Engineer: The target is a bacterial dirigent protein: MKFRKLATGFVTLALVSAVASGPAIAQQPVAAPVAKKYTTLVLNQGVPKIDVLTTMVGQDIESIVIFSAPLTTKAGKSAGNVAGFLTDLEIGATGSEIRFRNISFMLKGGQIIANGTGEYESTDRELPVQRPSKIAIIGGTGKYIGASGEVITRKNADGTFRHVFRLLK

The starting design is a helical minibinder: MTEKQKIIDKILSEIIEVLKKENKGYVIKLYKAKQAQKKDPGSKKIKEKVEALTGIVLVLKTSVFKLMDLRDANNQ

Where do they meet?

Analyst: The binder's first helix lies along target Ile91 to Gly95 and reaches the loop from Glu121 to Arg125. Its second helix runs from target Gln59, across strand residues including Met56 and Ile61, to Arg125. Every structure and binding outcome here is computed, and none is measured. Each variant is compared with the template, the best design so far.

Engineer: Take binder Lys24 to Leu with Val64 to Ile. Lys24 forms a salt bridge with target Glu121, and Val64 rests on target Thr123. How does binding change?

Analyst: Predicted binding erodes. Leu24 only grazes target Thr94 and Gly95, while Ile64 still rests on Thr123. The lost charge pair is a plausible cause, though neither substitution is isolated.

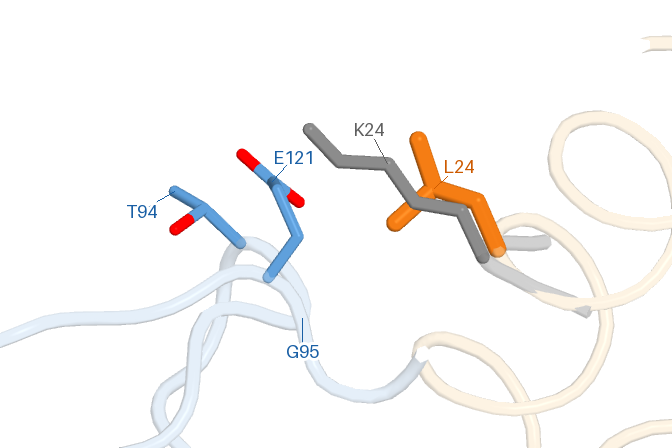
Lys24 to Leu near target Thr94, Gly95 and Glu121, with the old side chain gray, the new one orange and target residues blue. Only one of the repeated predictions is pictured each time, with dashes for its possible hydrogen bonds; a bond that most other predictions lack is treated as absent in the text.

Engineer: Is binder Lys24 to Ser with Ile28 to Thr a neutral change? Ile28 lies against target Thr94.

Analyst: No, it is predicted to be detrimental. Thr28 hydrogen-bonds to the target's Ala93 backbone, but Ser24 hardly reaches Thr94. The new bond apparently cannot repay the lost salt bridge and packing.

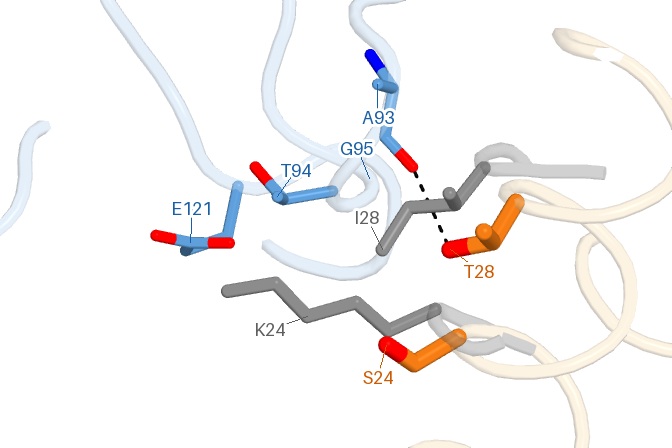
Lys24 to Ser and Ile28 to Thr beside target Ala93, Thr94, Gly95 and Glu121.

Engineer: Is the binder improved by Lys24 to Ile with Lys61 to Arg? Lys61 touches target Thr54, hydrogen-bonds to Ser63 and pairs with Asp88 and Glu97, close to the positive Arg99.

Analyst: It appears not; predicted binding worsens sharply. No reliable pose emerges, so there are no contacts to read. Disturbing charge pairs on both helices at once may be too much.

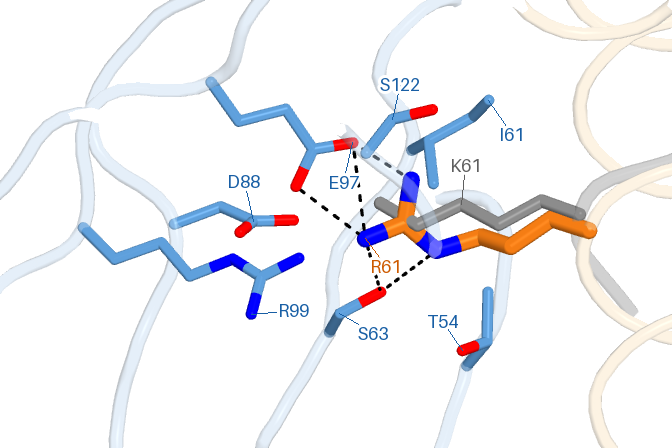
Lys61 to Arg among target residues including Ser63, Asp88, Glu97 and Arg99.

Engineer: Binder Lys20 touches target Thr123 and pairs with Asp124, while binder Glu51 lies against target Gln59. True or false: Lys20 to Leu with Glu51 to Asn costs some binding.

Analyst: True, the prediction shows a loss. Leu20 keeps only the Thr123 contact. Asn51 hydrogen-bonds to Gln59, and binder Lys34, Gln37 and Val50 also engage it. Those gains cast suspicion on leucine, perhaps too greasy for this polar loop.

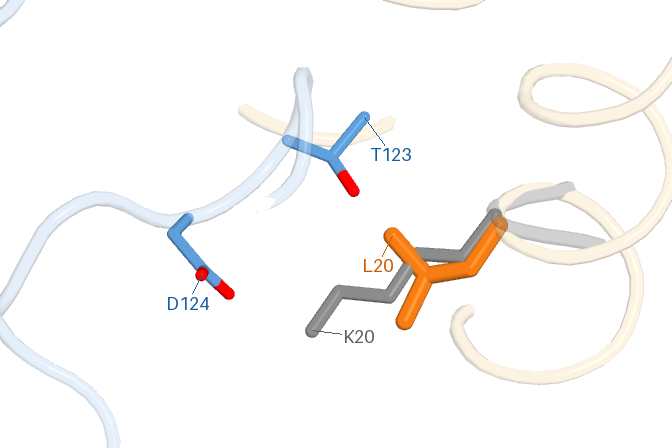
Lys20 to Leu beside target Thr123 and Asp124.

Engineer: Does Lys24 to Glu with Val27 to Lys make the binder stickier? Val27 sits on target Ile91 and Gly95.

Analyst: No, far less sticky in the model, with no trustworthy placement. Glu24 would probably repel its former partner Glu121, and Lys27 would put a charge on a nonpolar patch.

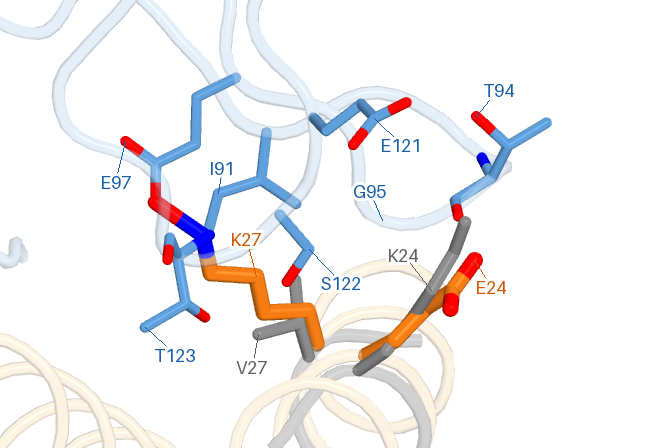
Lys24 to Glu and Val27 to Lys near target Ile91, Gly95, Glu97 and Glu121.

Engineer: What do binder Thr54 to Gln and Phe65 to Tyr do? Thr54 contacts target Met56 and Ile61, and Phe65 covers target Val52, Thr123 and Arg125.

Analyst: They weaken predicted binding. Both keep their packing and add hydrogen bonds to the target backbone, Gln54 at Gln59 and Tyr65 at Ser122 and Asp124. The contacts don't explain the drop, though shedding water from polar groups can cost more than new bonds return.

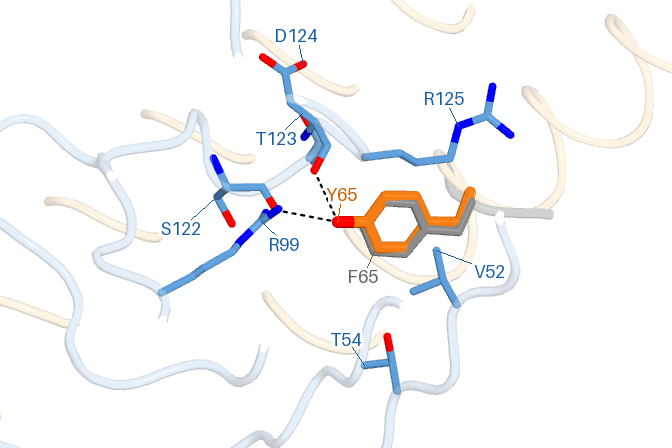
Phe65 to Tyr near target Val52, Ser122, Thr123, Asp124 and Arg125.

Engineer: Is binder Ile28 to Val with Leu30 to Val neutral? They touch target Thr94 and Ile91, respectively.

Analyst: Yes, about neutral as predicted, so the template stays. Val28 still meets Thr94, while Val30 loses steady contact. Elsewhere, hydrogen bonds to target Gln59 and Ser122 appear and binder Lys20 loses its salt bridge, so gains and losses may cancel.

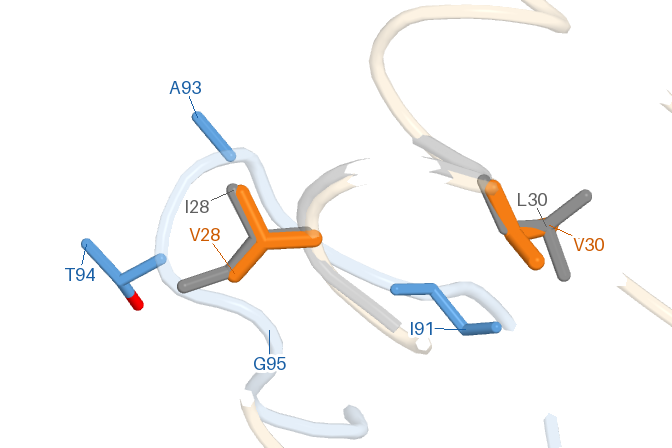
Ile28 to Val and Leu30 to Val beside target Ile91, Ala93, Thr94 and Gly95.

Engineer: Binder Lys61 pairs with target Asp88 and Glu97, and binder Met68 leans on target Arg125. Do Lys61 to Thr and Met68 to Asp improve things?

Analyst: It appears not; computed binding falls steeply and the pose becomes uncertain. Threonine is short and uncharged, so it probably leaves both acids unanswered, although Asp68 may share the blame.

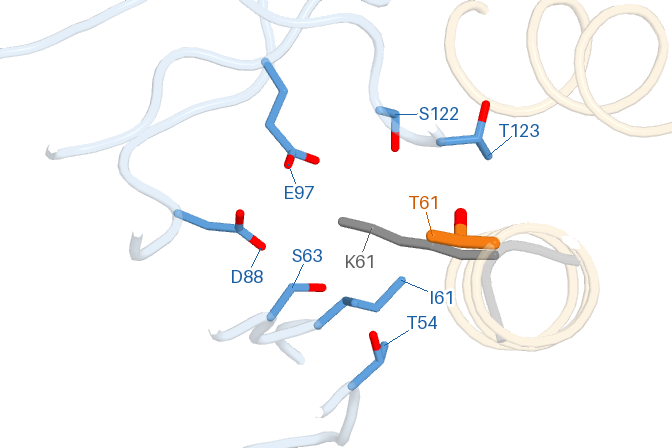
Lys61 to Thr, laid onto the template's pose, near target Ser63, Asp88 and Glu97.

Engineer: Binder Asn23, like Lys20, touches target Thr123. True or false: Lys20 to Val with Asn23 to His sacrifices binding.

Analyst: True, by prediction. His23 contacts target Ser122 and Thr123. Val20 touches Thr123 without any polar bond, and binder Tyr31 slips off target Ile91. A nonpolar residue at 20 again looks ill suited, but histidine could contribute.

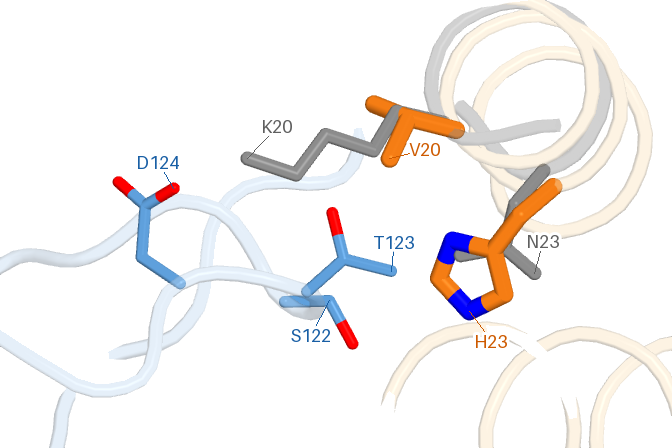
Lys20 to Val and Asn23 to His beside target Ser122, Thr123 and Asp124.

Engineer: Binder Lys47 just brushes target Gln59, and Glu51 lies against it. Do Lys47 to Ser and Glu51 to Asp make the binder stickier?

Analyst: Yes, stickier in the prediction, and this becomes the template. Ser47 hydrogen-bonds to Gln59 through both backbone and side chain, and Asp51 bonds to it too. Binder Lys34 and Gln37 add further hydrogen bonds there, and Val50 adds packing. The shorter polar side chains likely let the glutamine settle among several partners.

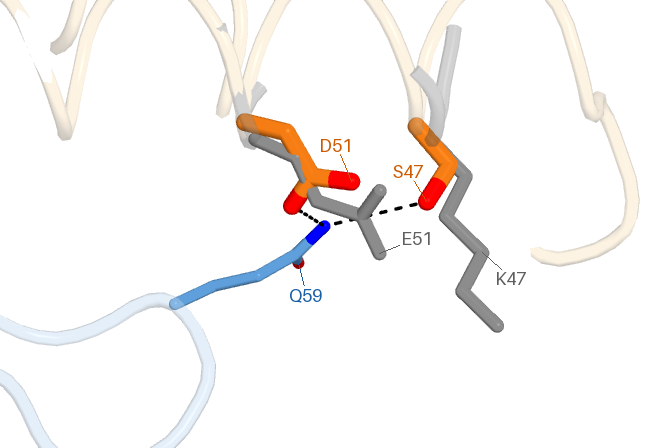
Lys47 to Ser and Glu51 to Asp around target Gln59.

Engineer: How about binder Gly55 to Leu with Ser63 to Thr? Neither position has a steady target contact.

Analyst: Predicted binding stays about as it is, and so does the template. Neither new side chain engages the target, which presumably explains the indifference.

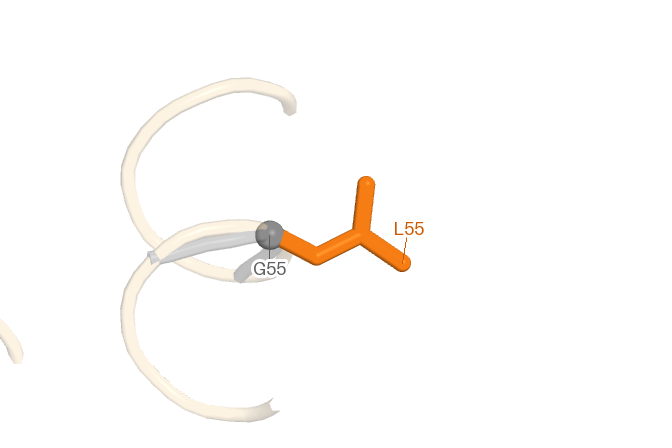
Gly55 to Leu, with no target residue close enough to draw.

Engineer: Is binder Tyr31 to Asp with Asp51 to Ser neutral? Tyr31 spans target Ile91, Gly92 and Ala93, and Asp51 bonds to Gln59.

Analyst: No, the model finds it detrimental. Ser51 keeps the hydrogen bond, but Asp31 touches only Ala93, and binder Val27 and Leu30 both leave Ile91. The aromatic ring probably holds that nonpolar cluster together.

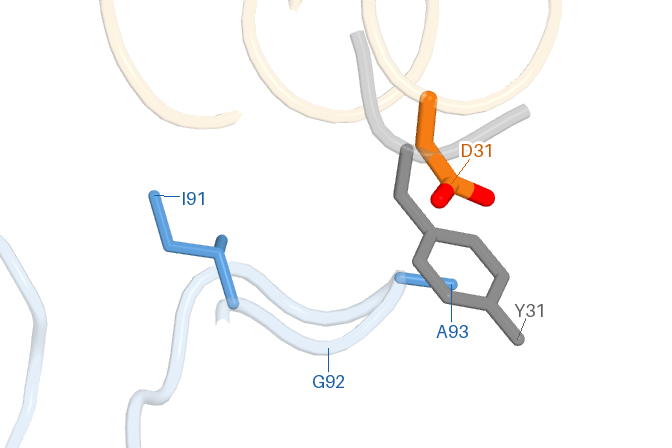
Tyr31 to Asp beside target Ile91, Gly92 and Ala93.

Engineer: Is the binder improved by Gln37 to Leu with Lys61 to Arg? Gln37 hydrogen-bonds to target Gln59, and Lys61 holds target Ser63, Asp88 and Glu97.

Analyst: It appears not; modelled binding worsens. Arg61 keeps those partners, touches target Ile61 and bonds to the Ser122 backbone. Leu37 scarcely meets Gln59, and several other contacts fade. The missing hydrogen bond may matter, or arginine's bulk may shift the fit.

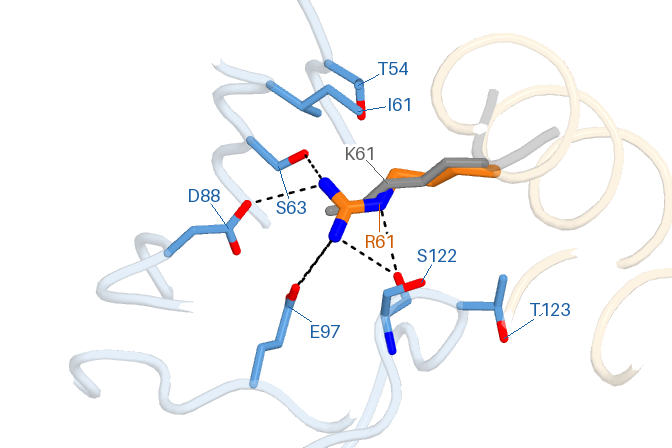
Lys61 to Arg near target Ile61, Ser63, Asp88, Glu97 and Ser122.

Engineer: At the same binder positions, true or false: Gln37 to His with Lys61 to Arg costs binding.

Analyst: True, predicted binding drops. Arg61 again keeps its salt bridges, but His37 only skims target Gln59, and binder Lys34 and Thr54 lose their hold on it. Both variants thin the Gln59 network, but both also carry arginine, so the cause stays unresolved.

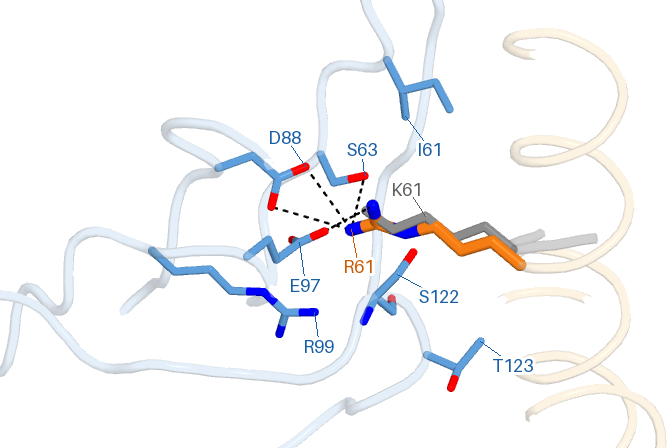
Lys61 to Arg near target Ser63, Asp88, Glu97, Arg99 and Ser122.

Engineer: Binder Lys29 has no steady target contact, and Leu58 rests on target Thr55, Met56 and Ile61. Does Lys29 to Glu with Leu58 to Phe add stickiness?

Analyst: Yes, it is predicted to be stickier, and both enter the template. Phe58 keeps those contacts and also reaches target Thr54, while Glu29 stays clear of the target. The broad ring probably covers the strand surface better, though an indirect effect of Glu29 remains possible.

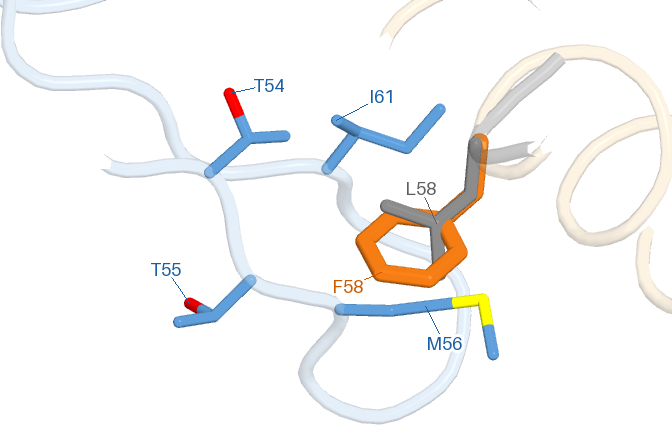
Leu58 to Phe against target Thr54, Thr55, Met56 and Ile61.

Engineer: What follows from binder Val27 to Gln with Thr54 to Arg? Val27 touches target Ile91 and Gly95, and Thr54 touches target Met56, Gln59 and Ile61.

Analyst: Predicted binding erodes badly. Both keep their contacts and gain bonds to the target backbone, Gln27 at Gly95 and Arg54 at Gln59. However, binder Lys34, Gln37 and Ser47 each lose a hydrogen bond to Gln59. Long polar side chains seem to crowd places that suit compact ones.

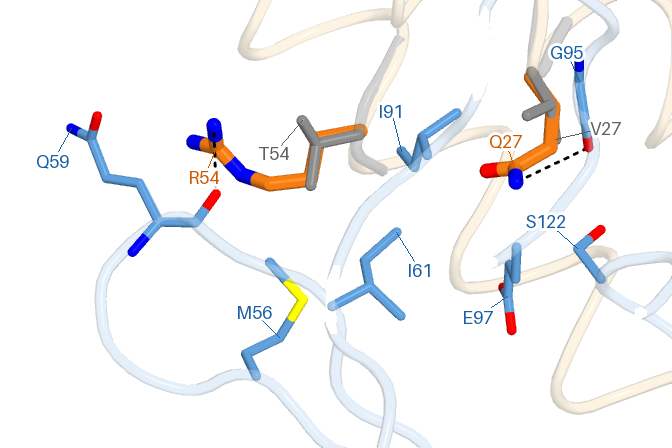
Val27 to Gln and Thr54 to Arg near target Met56, Gln59, Ile61, Ile91 and Gly95.

Engineer: Is binder Lys20 to Ser with Met68 to Leu neutral? Lys20 meets target Thr123 and Asp124, and Met68 meets target Arg125.

Analyst: No, it is predicted to be beneficial, and becomes the template. Ser20 hydrogen-bonds to Thr123, Leu68 lies against Arg125, and binder Arg71 no longer sits near that like charge. The Asp124 salt bridge is therefore dispensable here. Serine may supply a polar bond that leucine and valine cannot, though the credit could belong to Leu68.

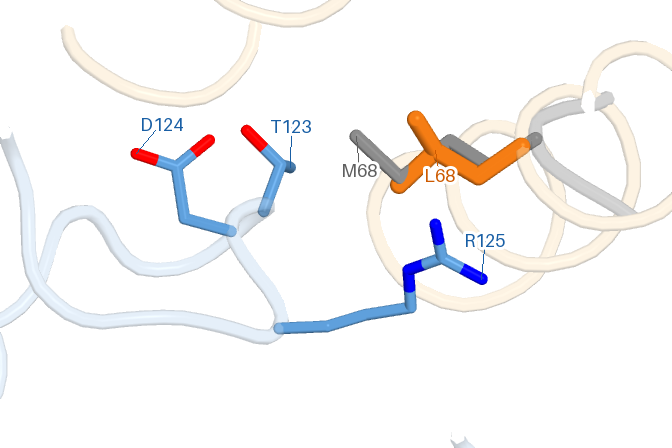
Met68 to Leu beside target Thr123, Asp124 and Arg125.

Engineer: Is the binder improved by Ile28 to Leu with Val64 to Arg? Ile28 touches target Thr94 and Gly95, and Val64 touches target Thr123.

Analyst: It appears not; predicted binding is much worse. Arg64 hydrogen-bonds to Thr123 and pairs with target Asp124, but binder Ser20 loses its bond to Thr123, and Leu28 loses Gly95. Arginine may crowd the loop, although the contacts hardly explain so large a fall.

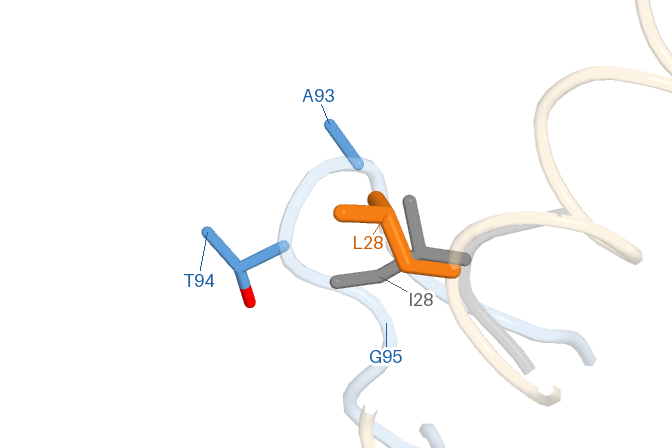
Ile28 to Leu beside target Ala93, Thr94 and Gly95.

Engineer: Which design comes out best overall?

Analyst: The one carrying Lys20 to Ser, Lys29 to Glu, Lys47 to Ser, Glu51 to Asp, Leu58 to Phe and Met68 to Leu. It has a confident modelled interface and is predicted to bind far better than the start: MTEKQKIIDKILSEIIEVLSKENKGYVIELYKAKQAQKKDPGSKKISEKVDALTGIVFVLKTSVFKLLDLRDANNQ

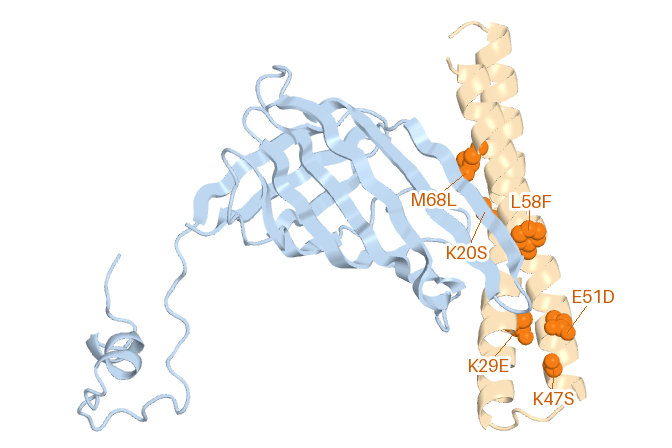
The final complex, with the target pale blue, the binder pale orange and side chains that differ from the start as orange spheres.

Engineer: So what does this target want from a binder?

Analyst: The predictions favor lysines at binder positions 24 and 61, facing target Glu121 and the Asp88 and Glu97 pair. They favor Val27 and aromatic Tyr31 over target Ile91, and compact Thr54 with Phe58 over target Met56 and Ile61. Around target Gln59 they favor short, polar Ser47 and Asp51, supported by Lys34 and Gln37. Along the target's Thr123 to Arg125 loop they favor Ser20, Val64, Phe65 and Leu68, with Asp69 and Asp72 pairing with Arg125.

They disfavor replacing either lysine, greasy residues at binder position 20, a charge at 31, and long polar side chains at 27, 54 or 64, even when these add hydrogen bonds. Because the substitutions come in pairs, each single-position preference remains an inference.